The target is methylated-DNA--protein-cysteine methyltransferase.

Target sequence: MTLSIEVYKKLLKVQKGKVTTYGDLAKAVGLKNGQRVIGMIMKNNPFPVIIPCHRVVKFNGEIGGYAYGEKIKSNMLSKEGITIKDGKILDFDIKKHSF

Starting binder sequence: HMTRAELRARRAELLAEAGKLMRPPRGFVRRFEDNVINRGSTDVDEEELAEMRRAAAKVFDKQEAIARIDALLAQ

Structure prediction before any mutation:
Amino acid sequence: MTLSIEVYKKLLKVQKGKVTTYGDLAKAVGLKNGQRVIGMIMKNNPFPVIIPCHRVVKFNGEIGGYAYGEKIKSNMLSKEGITIKDGKILDFDIKKHSF
Amino acid sequence: HMTRAELRARRAELLAEAGKLMRPPRGFVRRFEDNVINRGSTDVDEEELAEMRRAAAKVFDKQEAIARIDALLAQ
């Protein structure tokens, strides 16, 4: 529970129009090689939309899965000003949040 | 003034309280899914957003209190 809450607090800093990665979020809470743990925490998000797990993507800019489906994740990101082509974020380096 | 036993009991209360708050509003998941399926919309009712924001804030406050208790128990 405490790890999940720490992850959610960090994720709340990722504003509309920005994204983070599973790896960067893991590092931000002190986990080494914690990408899979972050993925499980995102899947169990009790407050979707306000805790923006749709803004967590793969290290290479692929948007990846989402609790409500990849198409919905893509739609949410696009409404936030993030352009997605072939499942990858355009200008990914610029769109990444810095912790 | 609090004993170690009292600190551990308070910690357990805070964990239980946080656990009860770590849930979406009743029926939210179904309504969100229905809205997506039937309207192609990811919009969420503002009252539900406000409820979730309040619940999340309470959870974060309780976690900070738990962290303070853990620091005292480590002394």

Nothing here rests on measurement: all structures and outcomes are computed predictions.

The Q63M variant is predicted to be a regression from the reference, meaning the best design so far, which at this point is the starting binder. Q63, in binder helix 2, rests against target I5. Methionine keeps that contact and also reaches target K9, while the salt bridge between binder E64 and K9 disappears. The broader contact brings no advantage, although it is unclear whether the lost salt bridge accounts for the decline. The mutation is not kept.

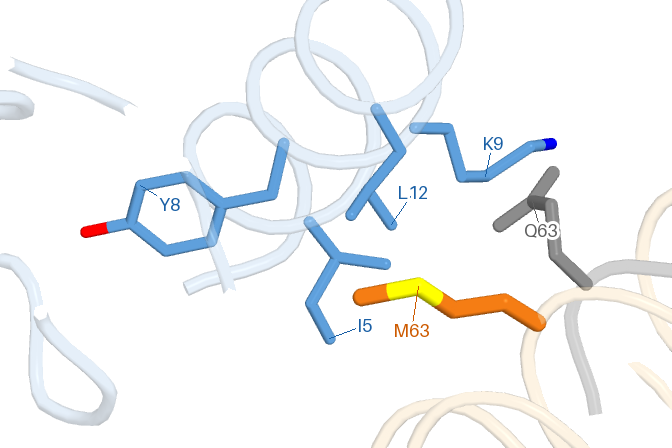
Q63M with target I5, Y8, K9 and L12, the old binder superimposed on the new pose; the old side chain is gray, the new one orange and the target residues blue. Each close-up shows one of several predicted models, with close polar atoms joined by dashes; the text goes by what most predictions agree on, which may be fewer bonds.

With F60S, the binder is expected to bind more weakly than the reference. F60 projects from binder helix 2 onto I5, Y8, K9 and L12, which line one face of a target helix. Serine makes none of these contacts, and the binder adopts a different pose in which S60 only grazes target Y68. A small polar side chain probably cannot replace the broad nonpolar surface with which the ring holds this part of the binder in place.

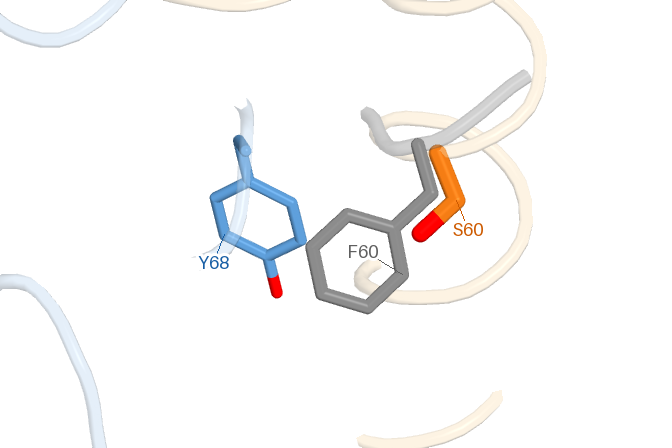
F60S with target Y68, the old binder superimposed on the new pose.

The modelled interaction between the target and the R53A variant suffers. R53, in binder helix 2, lies against target I50, whereas alanine has no consistent partner. A new contact between binder M22 and target I5 does not make up the difference. Arginine carries a long aliphatic stem beneath its charged tip, and the loss of that reach toward the target loop is a likely cause.

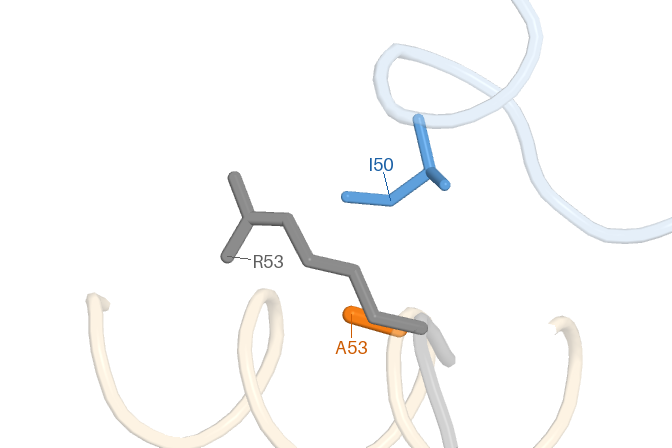
R53A with target I50.

G19V, in binder helix 1, is a computed step down from the reference. The glycine makes only marginal contact with target M1, and valine makes no lasting contact with the target at all. So small a change at the interface does not explain the result. Glycine stays.

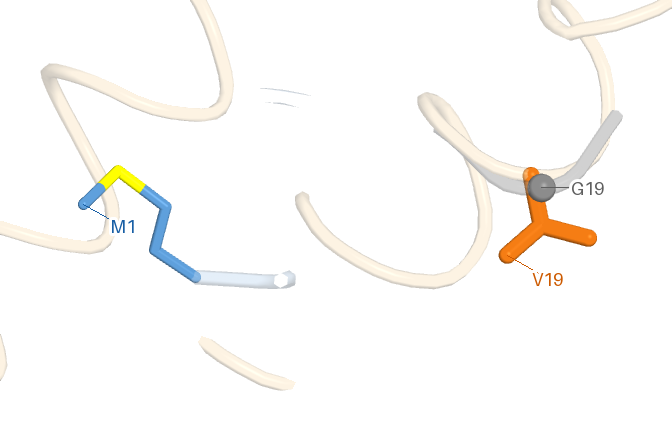
G19V with target M1.

The F32Y binder has a lower predicted affinity than the reference. F32, in binder helix 1, touches both V49 and Y68 of the target. Tyrosine retains Y68 but loses V49, and elsewhere binder M22 picks up target F47. The two side chains differ only by a hydroxyl group, which is costly to bury without a hydrogen-bond partner, so this site appears to prefer a wholly nonpolar ring.

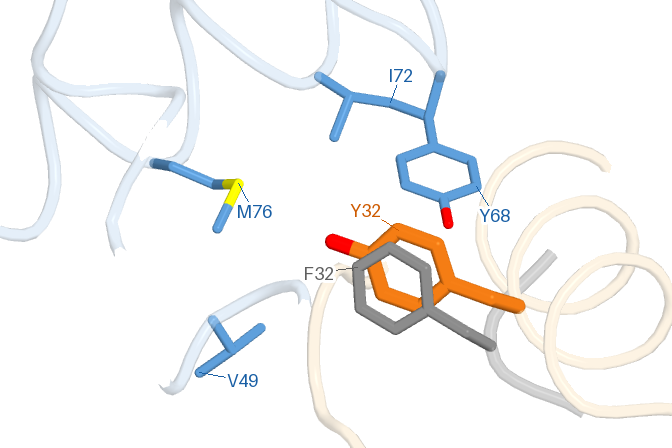
F32Y with target V49, Y68, I72 and M76.

With L49R, the predicted interaction suffers severely. Binder L49, in helix 2, sits against V49 and I50 in a hydrophobic loop of the target. The arginine variant cannot be placed reliably on the target, so its contacts are unknown. A plausible reading is that a long, charged side chain is a poor match for two aliphatic partners that offer it no countercharge.

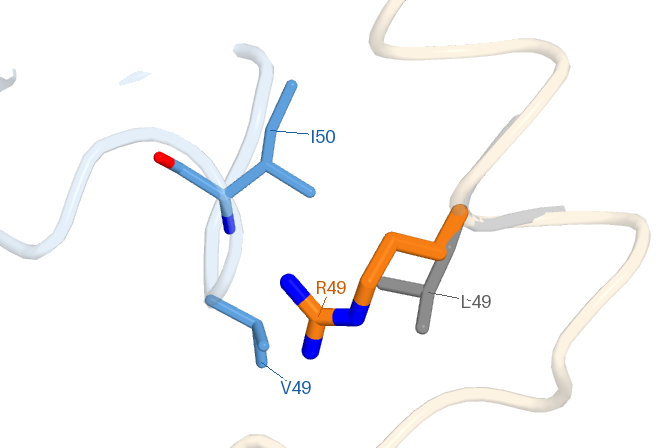
L49R with target V49 and I50, the variant superimposed on the earlier design's pose.

L49F is predicted to be a large regression from the reference. Phenylalanine preserves the hydrophobic character of the binder side chain facing target V49 and I50, yet this variant also lacks a well-defined binding mode. Charge alone therefore cannot account for both results at this position. Both replacements are larger than leucine, which suggests that size and shape matter here, and L49 is retained.

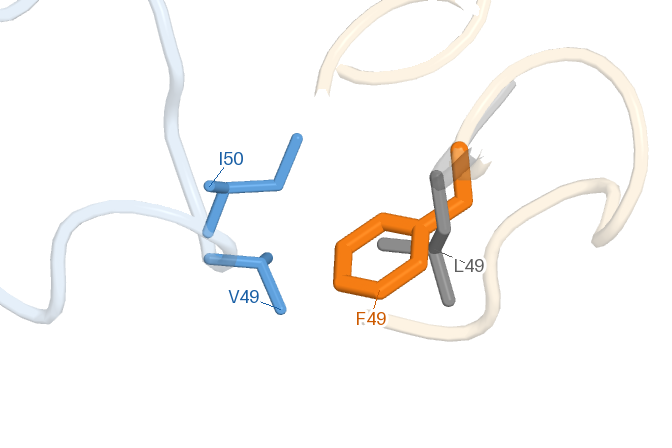
L49F with target V49 and I50.

The F28W variant is expected to bind far more weakly than the reference. F28, in binder helix 1, lies on target P48, a pairing of aromatic ring and proline that is common in proteins. With tryptophan, no dependable arrangement of the complex emerges. The larger indole may not fit beside the target loop, but there are no new contacts against which to check that idea.

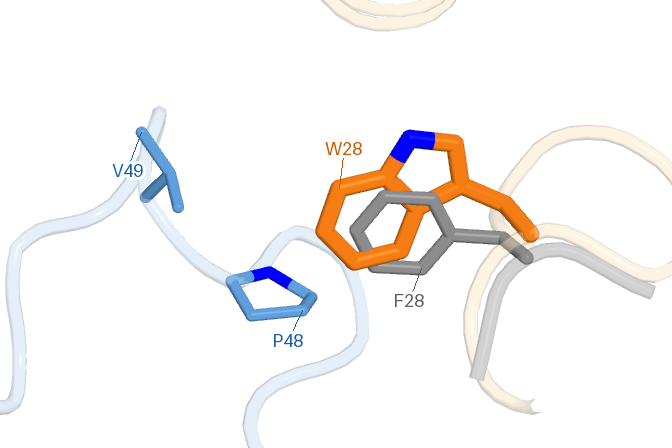
F28W with target P48 and V49.

The computed interaction between the target and the R39P variant deteriorates sharply. Binder R39 has no persistent contact with the target, yet replacing it leaves the placement of the whole binder uncertain. The residue belongs to helix 1, and proline both restricts the backbone and lacks the amide hydrogen used in helical hydrogen bonds. The damage is thus probably indirect, through the binder's own structure. The starting binder remains the reference.

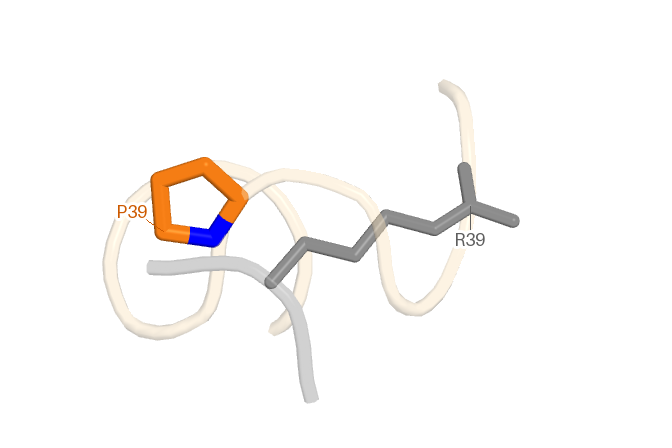
R39P, the variant superimposed on the earlier design's pose, with no target residue near enough to be drawn.

V36S is predicted to be a large improvement on the reference. V36, in binder helix 1, presses against target I72, which serine only brushes, and the pose shifts. Binder M22 leaves target Y8 and P46, and binder P24 also leaves P46. In exchange, binder P25 meets target F47, and binder F28 gains target V49 and I50. The benefit seems to come from this resettling of helix 1 on the hydrophobic loop, which the nonpolar, β-branched valine may have hindered. V36S is carried forward, and this variant becomes the reference.

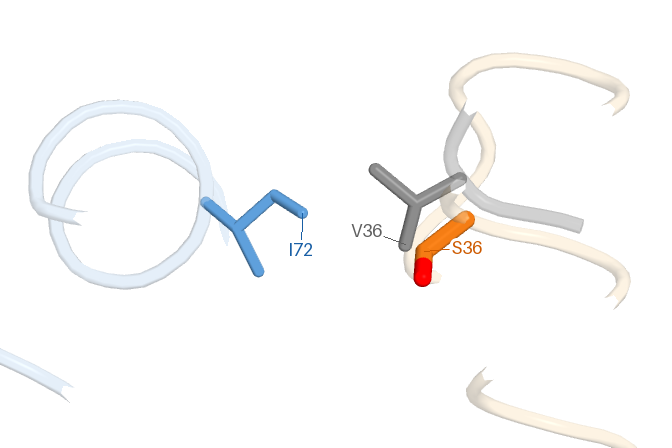
V36S with target I72.

With P25M added, the binder is expected to bind more strongly than the reference. P25, in binder helix 1, contacts target F47, and methionine extends that contact to I50. Binder V29 also comes onto target I50, while the hydrogen bond from binder E33 to target Y68 and the contact of binder A56 with target F47 are lost. Fuller coverage of the loop by a flexible nonpolar side chain probably outweighs those losses, and removing a proline from the helix may also contribute. The reference is now P25M+V36S.

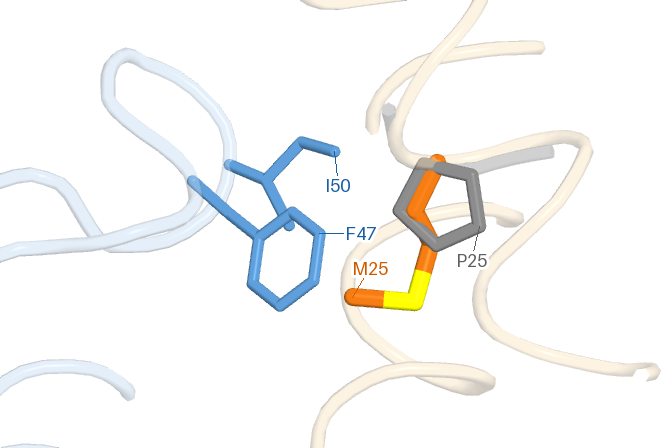
P25M with target F47 and I50.

The modelled interaction is essentially unaffected by S36E. Binder S36 is only just within reach of target Y68 and I72, whereas glutamate settles against I72. The hydrogen bond between binder E33 and target Y68 returns, and T42 in the binder loop loses its contact with I72. Since glutamate touches I72 without evident penalty, the drawback of valine was more likely its branched shape or nonpolar character than the contact itself. Serine is kept.

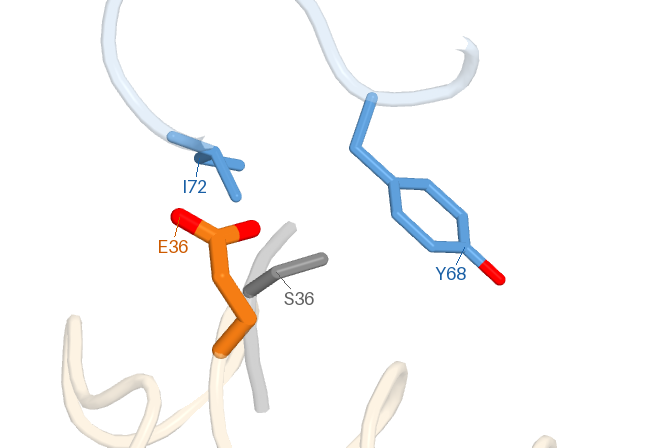
S36E with target Y68 and I72.

A57W gives no appreciable predicted change from the reference. A57, in binder helix 2, scarcely reaches target L12, while tryptophan spreads across target K9, L12 and K13. The added contacts bring no clear benefit, perhaps because this position lies at the edge of the interface, where a ring resting partly on flexible lysines gains little. The mutation is not adopted.

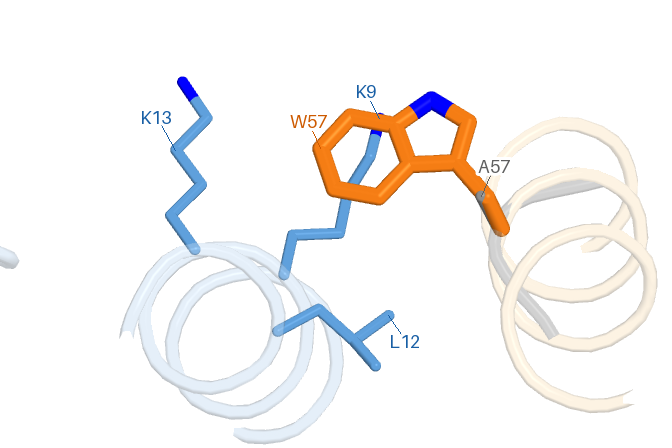
A57W with target K9, L12 and K13.

The F60D binder is computed to bind more weakly than the reference. In the reference, binder F60 contacts target I5, Y8, K9 and L12, as well as I51 in the target loop. Aspartate keeps only I5 and K9, and a new contact between binder A56 and target L12 does not compensate. The carboxylate forms no salt bridge with K9 despite lying next to it. Together with F60S, this suggests that the site needs a large hydrophobic side chain.

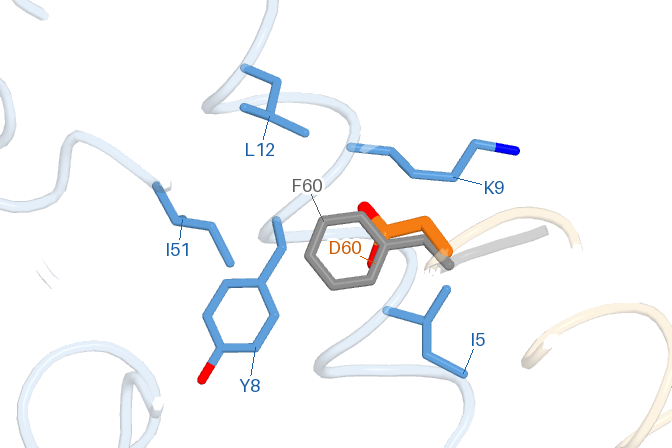
F60D with target I5, Y8, K9, L12 and I51.

The predicted interaction between the target and the E64D variant is about the same as for the reference. E64, in binder helix 2, lies along target I5 and K9 and forms a salt bridge with K9. Aspartate, shorter by a methylene group, preserves the salt bridge but gives up the packing, which therefore appears to contribute little. The reference keeps glutamate.

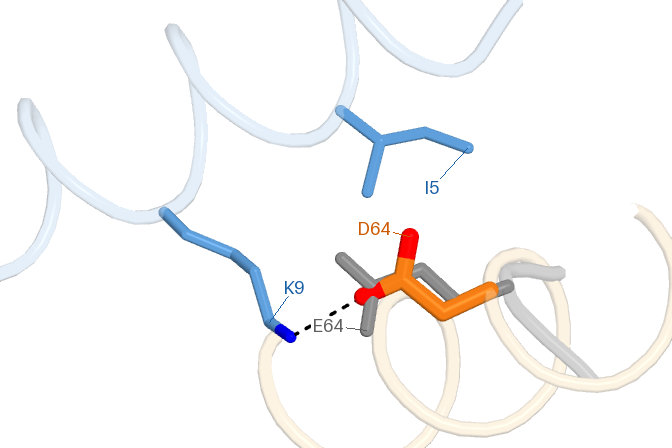
E64D with target I5 and K9.

E64A amounts to little or no computed change from the reference. Alanine loses both the packing against target I5 and K9 and the salt bridge, and touches target M1 instead. Unless that new contact offsets the loss, the ion pair is dispensable, as is often the case for salt bridges that compete with water. Neither replacement of binder E64 is carried forward.

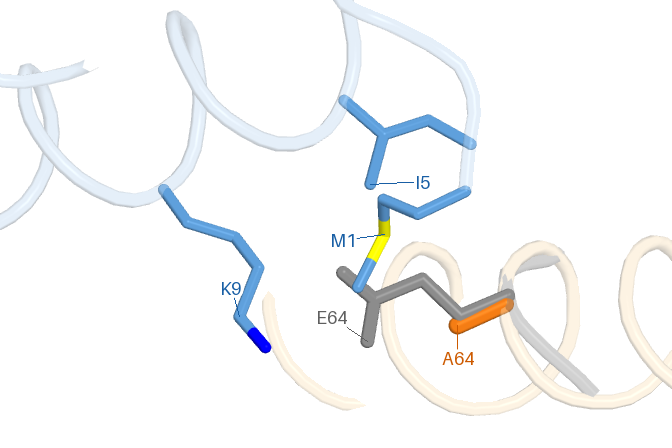
E64A with target M1, I5 and K9.

The A57V variant is expected to bind about as strongly as the reference. Like the alanine it replaces in the binder, valine makes only glancing contact with target L12. Alanine, valine and tryptophan thus fare similarly, which points to a position with room to spare and little influence on the interface. Alanine remains.

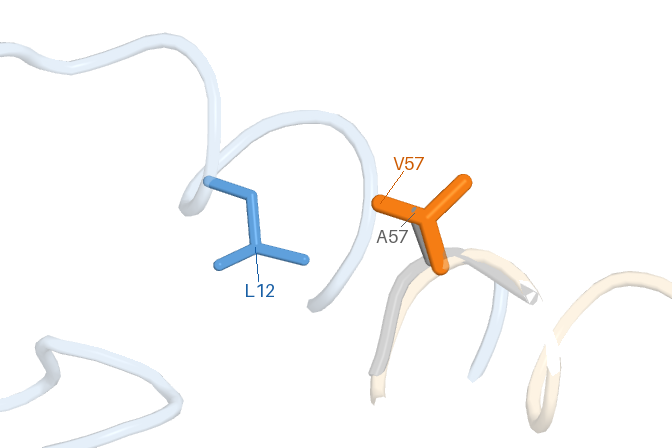
A57V with target L12.

The best design of the series is P25M+V36S. It is predicted to bind far more strongly than the starting binder, and its interface is modelled with confidence.

Final binder sequence: HMTRAELRARRAELLAEAGKLMRPMRGFVRRFEDNSINRGSTDVDEEELAEMRRAAAKVFDKQEAIARIDALLAQ

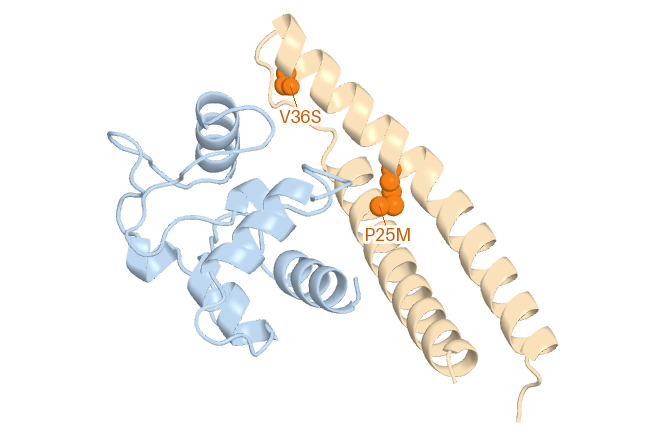
The whole final complex, with the target in pale blue, the binder in pale orange and the side chains that differ from the start, M25 and S36, as orange spheres.

The predictions favor a binder that covers the target's hydrophobic loop, from F47 to I51, with well-fitted nonpolar side chains from both helices. In binder helix 1, methionine is preferred to proline at position 25, facing target F47 and I50, with M22 and V29 also contacting the loop. Phenylalanine is preferred to tryptophan at binder position 28 and to tyrosine at position 32, where it spans target V49, Y68, I72 and M76 in the final complex. Binder position 36, beside target I72, does better with a polar residue, serine or glutamate, than with valine.

In binder helix 2, the favored residues are leucine at 49, the large hydrophobic ring of phenylalanine at 60, and the long side chain of arginine at 53, which in the final model lies on target L12 and I50 and hydrogen-bonds to the backbone of target V49 and I50. Binder positions 57 and 64 tolerate the substitutions tried without gaining from them. Binder D43, E46 and D61 form salt bridges with target K79, K16 and K9, respectively, but no variant tests their value.

The changes to avoid in the binder, according to these predictions, are larger side chains at 28 and 49, an added hydroxyl at 32, truncation at 53, small polar or acidic residues at 60, and proline at 39. Valine at 19 and methionine at 63 are also disfavored, for less evident reasons. Extra contact alone is a poor guide for this target, which appears to reward a close fit to its hydrophobic loop and the neighboring helix face.